# Minibinder design against ATP synthase subunit delta

The target is ATP synthase subunit delta from Pseudomonadota.

Target sequence: MSEAITTARPYAQAAFDVAQSLSDLKGWSDAISQLAGSISHPDVQAVIASPRVAKAKVESLVLSLLGDKAKPQQINFVRILVEKRRVRELPEISEIFEALRADAEKTAHVVVESAFELTTKQQDTISASMKKRLGRDIKLVCSINKDLLGGVVIRTGDSVIDGSVRTRLGEMATALA

Starting binder: MSARERIIEAARRGDLREFERALEEYVEGLPEDIEEEDVEELMLEIYIHLLRDPRFEEAAHRLRKRIRERMRRFR

Predicted starting complex, target first:
Amino acid sequence: MSEAITTARPYAQAAFDVAQSLSDLKGWSDAISQLAGSISHPDVQAVIASPRVAKAKVESLVLSLLGDKAKPQQINFVRILVEKRRVRELPEISEIFEALRADAEKTAHVVVESAFELTTKQQDTISASMKKRLGRDIKLVCSINKDLLGGVVIRTGDSVIDGSVRTRLGEMATALA
Amino acid sequence: MSARERIIEAARRGDLREFERALEEYVEGLPEDIEEEDVEELMLEIYIHLLRDPRFEEAAHRLRKRIRERMRRFR
Repeated sequence: MSEAITTARPYAQAAFDVAQSLSDLKGWSDAISQLAGSISHPDVQAVIASPRVAKAKVESLVLSLLGDKAKPQQINFVRILVEKRRVRELPEISEIFEALRADAEKTAHVVVESAFELTTKQQDTISASMKKRLGRDIKLVCSINKDLLGGVVIRTGDSVIDGSVRTRLGEMATALA
Repeated sequence: MSARERIIEAARRGDLREFERALEEYVEGLPEDIEEEDVEELMLEIYIHLLRDPRFEEAAHRLRKRIRERMRRFR
């Protein structure tokens, strides 16, 4: 394993955890990818690698590459990279970040609202059907909504699947397969 | 909420008292299999949220020293 990948991993993991906690994986992915691409230019590399260039100047350069819409934590991330002299590892940081993002997308969160408490067997059926439909592992969150006219409402991201009768749970499972 | 999660939330909010309390709990519950990379990841996440407040940086520095001392004992 290259030294660059080894030193980049903690930075990528920390950035990923922050991005996830802020619910902004896409924004952080865009920012890091943009920085990685921009710092690969030979003229930028000459500046960031030079021991004669002050860290403050490297910081100003990299912050300008990040852009005017940068979030405070992204600005702090750049400052940390400059201080620790890890700006050159941004391509490796981006690679690891995208791998972490792809892995996180393997698990889908599915919210199930039902007029009545679902049995464990019913929950397992919904989970299995949603796993087939989405191609990912499922984390099922069940809640009771007595305002429903029977059946279930299944939500995943922006998608809603509405079943109105108990016998339709079987039909929904089949349709989702 | 875990001590680790509380550390990060306190750093995000700028709550020094909770930050220090959660740090003490984290050190007390430190797992035997803790790796240097895990510690570095936590420290970086803390720094990403901090606004370069010397009080937070001092507390984080003390945390890293205590963790390294404990890791030496388990080797």

All structures and binding outcomes described here come from a structure prediction model; none is measured.

## Helix 3 of the binder

Trial 1 makes the mutation I48H in the starting binder, our first baseline, and predicted affinity falls sharply. I48, on helix 3, nestles against target A14, V18, Q73 and F77 and forms a backbone hydrogen bond with N76. With histidine there, the model cannot place the binder reliably. A polar ring probably suits this largely hydrophobic pocket poorly.

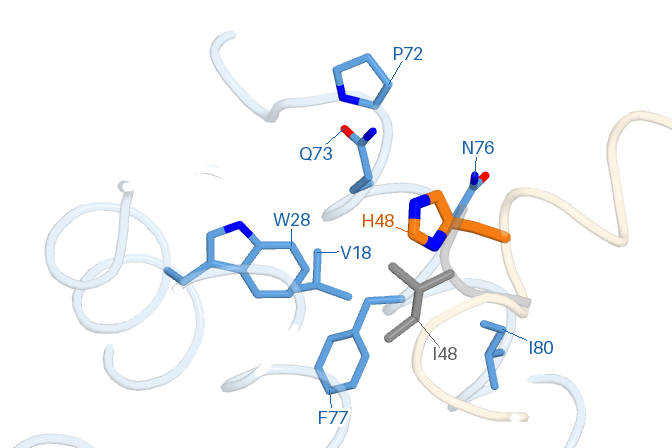
I48H overlaid on the baseline pose near target V18, N76 and F77, with the old side chain gray, the new one orange and target residues blue. These views use one predicted model apiece and draw its polar contacts as dashes; a bond that most other predictions lack is treated as absent in the text.

Trial 2, E45L/I48M, underperforms in silico. Binder E45 lies against target V18, close to the like charge of D17. Leucine removes that charge and methionine keeps position 48 hydrophobic, yet no dependable pose emerges. Flexible methionine may fit the pocket less well than branched isoleucine, though the two mutations cannot be judged separately.

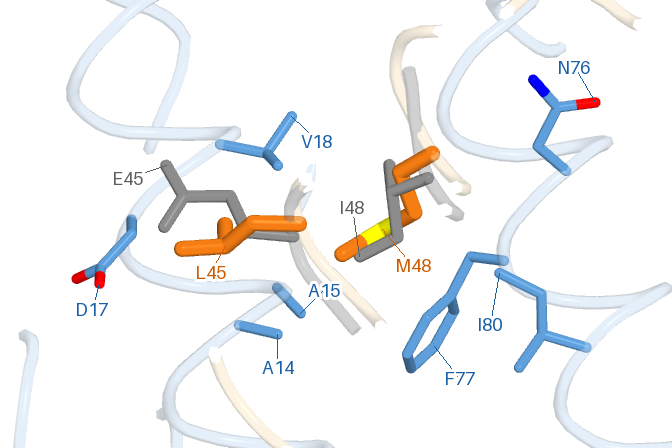
E45L/I48M with target A14, D17, V18 and F77.

Trial 3, E41K, leaves predicted affinity about the same, so the baseline stays. Binder E41 touches target P10 and Q13, whereas lysine touches Q13 and A14; binder E45 also loses target V18. With one contact traded for another, reversing the charge appears to bring no net benefit.

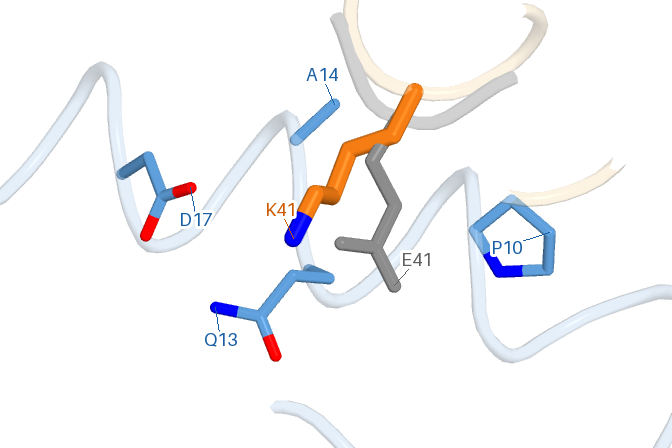
E41K beside target P10, Q13, A14 and D17.

In trial 4, E40L/H49L makes the design far less likely to bind, by the model. Binder E40 rests on target P10, and H49, farther along helix 3, on target V18. Leucine might seem a natural partner for both nonpolar residues, but the variant's placement is too uncertain to show which mutation does the damage, or how.

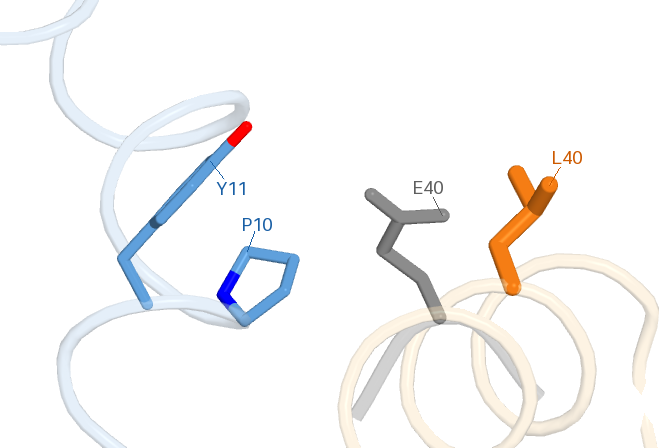
E40L overlaid on the baseline pose, with target P10 and Y11.

Trial 5, I48S, is predicted to destabilize the complex severely, and yields no trustworthy pose. Small, polar serine would presumably leave empty much of the space that isoleucine fills between target A14, V18 and F77.

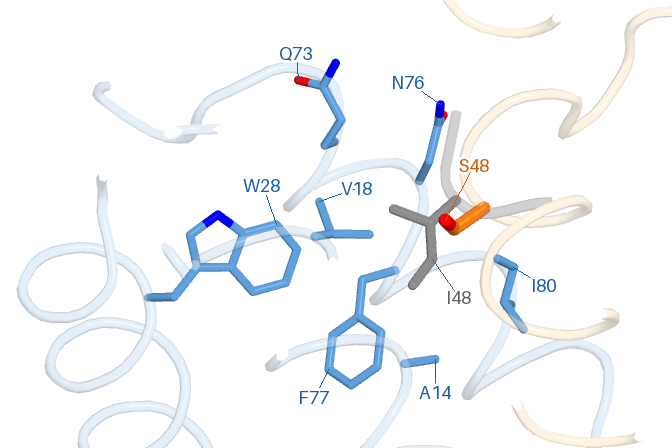
I48S superimposed on the baseline pose among target A14, V18 and F77.

With L44V/I48K in trial 6, predicted affinity drops steeply. Binder L44, one helical turn before I48, covers target P10, Y11 and A14. Valine would shorten its reach, while lysine would carry a charge into the adjacent pocket. Either could explain why the model finds no convincing arrangement.

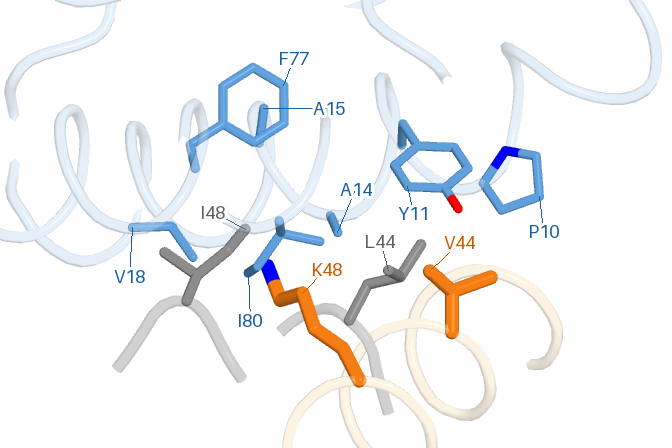
L44V/I48K overlaid on the baseline pose, with target P10, Y11, A14 and F77.

## Helix 3 and the loop that follows it

Trial 7, L51G, outperforms the baseline in silico by a wide margin and replaces it. Binder L51, in the loop just after helix 3, only grazes target N76, as does glycine. Elsewhere, binder E45 loses target V18, and binder R52 moves away from the like-charged target R79. These shifts do not readily explain so large a gain. Glycine allows backbone angles that leucine disfavors, so it may let the helix end more comfortably.

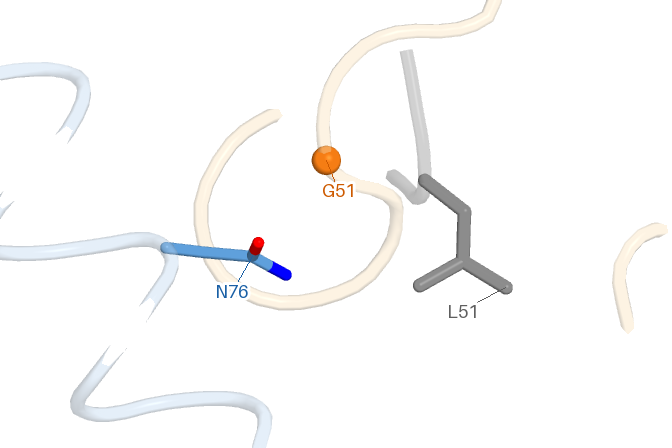
L51G next to target N76.

Trial 8 tests I48K on the baseline that now carries G51, and predicted affinity falls heavily. Here I48 reaches target W28 as well as A14, V18, Q73 and F77, while the lysine variant has no reliable pose. This time the mutation stands alone, and the cost of burying a charge is a likely cause.

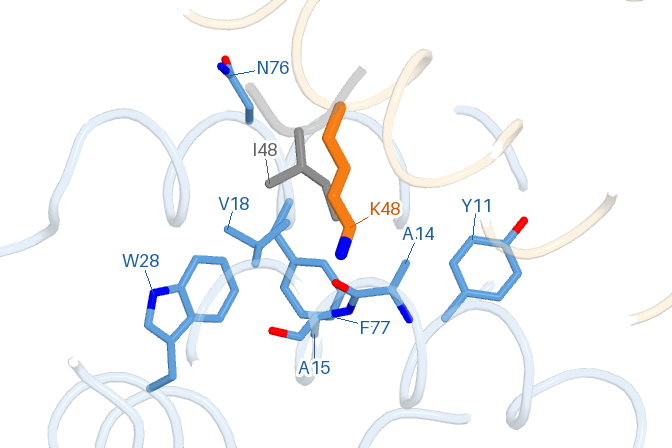
I48K laid over the baseline pose, with target A14, V18, W28 and F77.

Trial 9, E41D, is less likely to bind, by the model. The shorter aspartate keeps target Q13 but loses P10, and its negative charge sits near target D17. Binder E37 also loses its contact with P10, although binder E45 regains target V18. Poorer coverage of the proline, together with repulsion, plausibly accounts for the decline.

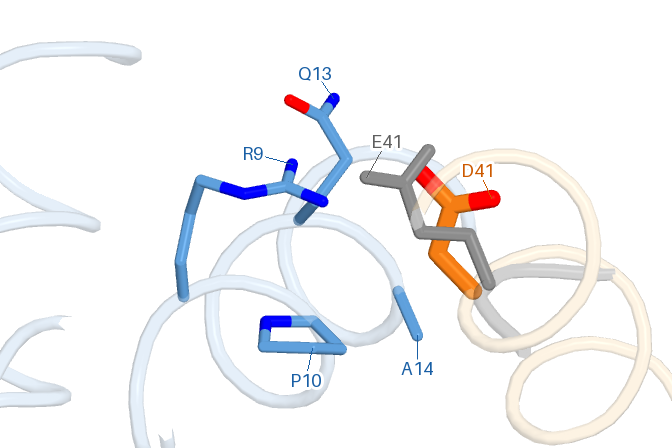
E41D with target R9, P10, Q13 and A14.

Trial 10, Y47V/H49V, performs about as well as the baseline in silico and is not kept. Binder Y47 leans on target N76 and I80, and valine retains only I80. V49 meets target V18 as histidine does, and binder E45 picks up V18 too. At least in this pairing, neither ring seems essential.

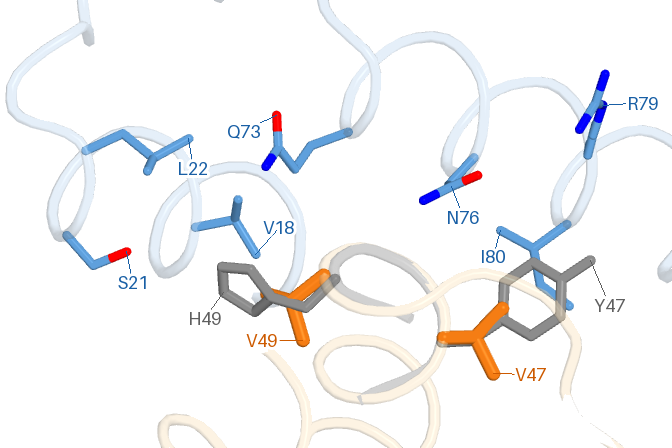
Y47V/H49V with target V18, L22, N76 and I80.

Trial 11 applies I48H to the G51 baseline and is predicted to destabilize the complex greatly. Isoleucine's fit among target A14, V18, W28 and F77 gives way to an uncertain placement. The altered loop evidently does not make histidine acceptable in this pocket.

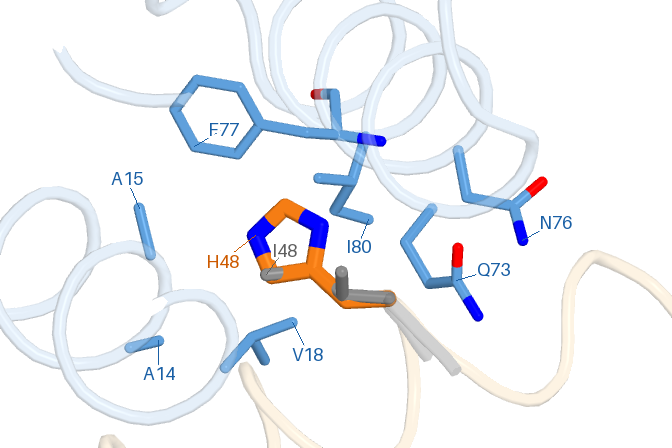
I48H overlaid on the baseline pose near target A14, V18, Q73 and F77.

In trial 12, E41V raises predicted affinity and joins G51 in the baseline. Valine keeps glutamate's contacts with target P10 and Q13 and adds A14, while binder E45 settles against target A14 and D17. Lysine and aspartate at position 41 both give up P10. A compact nonpolar side chain that covers proline and alanine together therefore seems the better match.

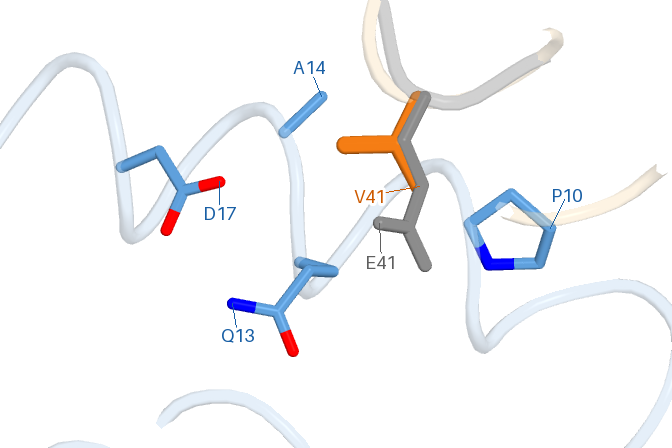
E41V beside target P10, Q13, A14 and D17.

Trial 13, I48Y, underperforms badly in silico, leaving the binder without a well-defined position. Target W28 and F77 might look like good partners for another aromatic ring, but tyrosine is much bulkier than isoleucine and ends in a hydroxyl. The pocket appears to select for shape as well as hydrophobicity.

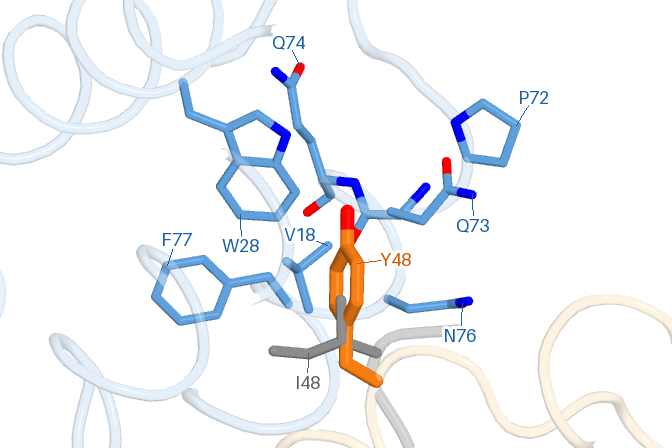
I48Y superimposed on the baseline pose, with target V18, W28, Q73 and F77.

## The ends and flanks of helix 3

Trial 14, E35T/L50A, is predicted to stabilize the complex, and both mutations enter the baseline. Position 35, in the loop before helix 3, has no persistent target contact with either residue. Position 50, at the helix's end, only brushes target N76 before and after. Binder R52 gains a salt bridge to target E59 and comes to rest against target R79, despite their like charges. The benefit may be indirect, and neither mutation can claim it alone.

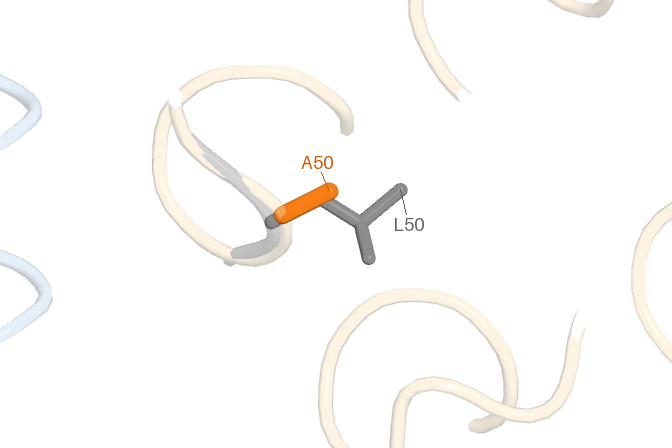
L50A, with no target residue near enough to be drawn.

Trial 15, R4G/E45Q, leaves predicted affinity essentially level and is set aside. Binder R4, on helix 1, has only a glancing contact with target D17, which glycine loses. Q45 keeps target A14 and V18 but sheds both the contact with D17 and the charge conflict. That repulsion may be minor, or its relief may be offset by the lost contacts.

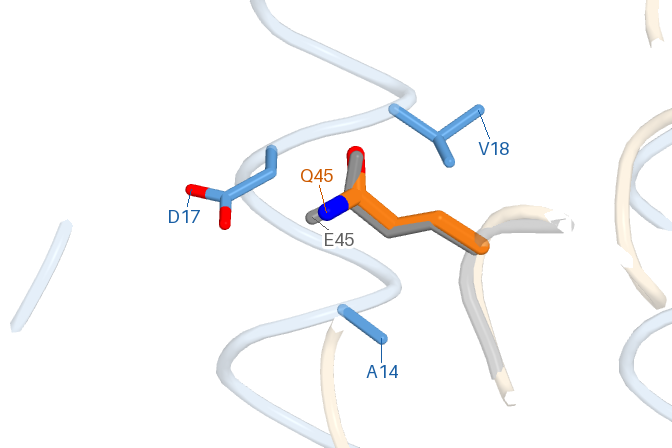
E45Q with target A14, D17 and V18.

In trial 16, Y47R is about as likely to bind as the baseline, by the model, and is not adopted. Arginine keeps target I80, loses N76 and forms a salt bridge with target E83, but also approaches the positive K84. Binder L44 loses target I80, and binder I48 loses target W28. The new ion pair may simply be balanced by repulsion and looser packing.

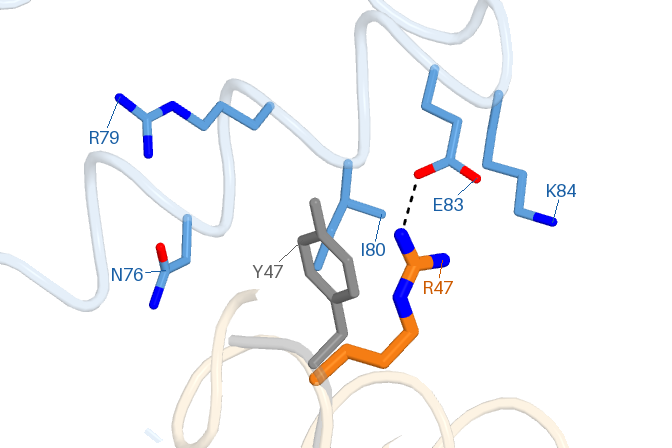
Y47R among target N76, I80, E83 and K84.

Trial 17, R52E, has little effect on predicted affinity, so arginine stays. Binder R52 pairs with target E59 while lying against target R79; glutamate loses the salt bridge and scarcely reaches R79. Attraction and repulsion disappear together, which suggests that this loop side chain contributes little overall.

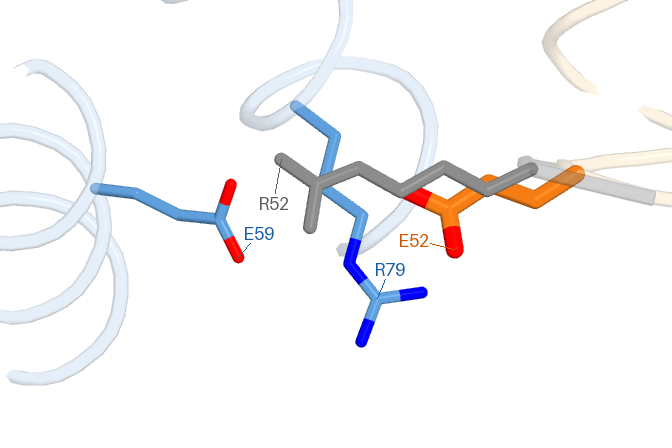
R52E with target E59 and R79.

Trial 18, H49L/A50P, is predicted to destabilize the complex strongly. L49 still meets target V18, but P50 loses alanine's faint contact with target N76. Binder Y47 also loses N76, and binder I48 loses target A14 and W28. Proline lacks the amide hydrogen used in helical bonding and may distort this turn, although H49L could share the blame.

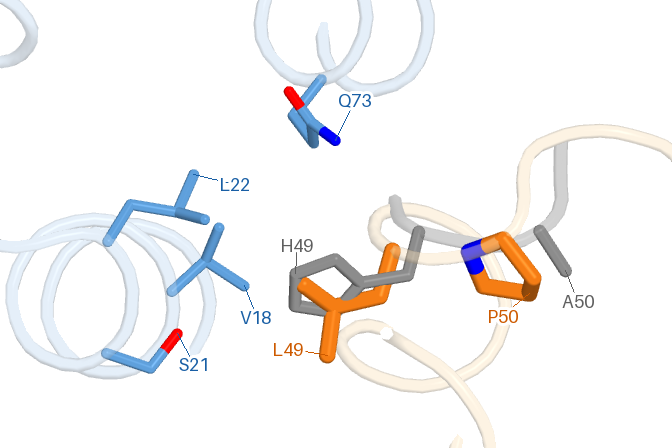
H49L/A50P near target V18, S21, L22 and Q73.

## The interface as a whole

The best design comes from trial 14. It carries E35T/E41V/L50A/L51G and far outperforms the starting binder in silico, with a confidently predicted interface.

Final binder: MSARERIIEAARRGDLREFERALEEYVEGLPEDITEEDVEVLMLEIYIHAGRDPRFEEAAHRLRKRIRERMRRFR

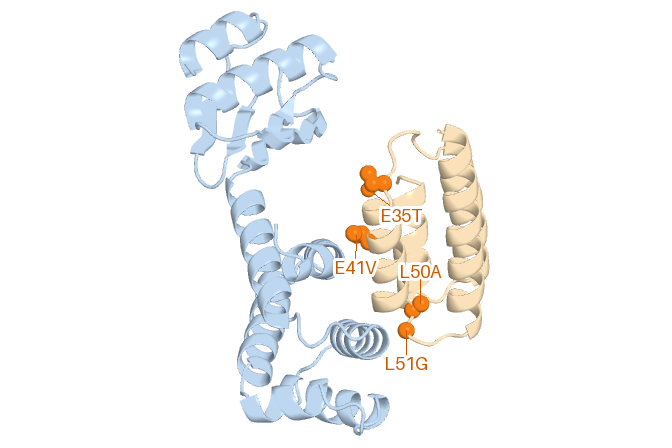
The whole final complex, with the target pale blue, the binder pale orange and side chains that differ from the start shown as orange spheres.

The predictions favor a helix that presents aliphatic side chains at binder positions 41, 44 and 48 to the target's helices. Isoleucine is preferred at 48, in the pocket formed by target A14, V18, W28, Q73 and F77. L44 spans target P10, Y11, A14 and I80, though it is never varied alone. At 41, compact valine does best of the residues tried, covering target P10, Q13 and A14. Small residues are favored where the helix ends: glycine at 51, and alanine at 50 when accompanied by T35.

The flanks are more permissive. Binder positions 47 and 49 accept a pair of valines against target I80 and V18, and the charge changes tried at 45, 47 and 52 bring no predicted gain. The predictions argue against polar, charged or bulky aromatic residues at 48 and against aspartate at 41. On the weaker evidence of paired mutations, they also advise caution with E45L/I48M, leucine at 40 or 49, and proline at 50.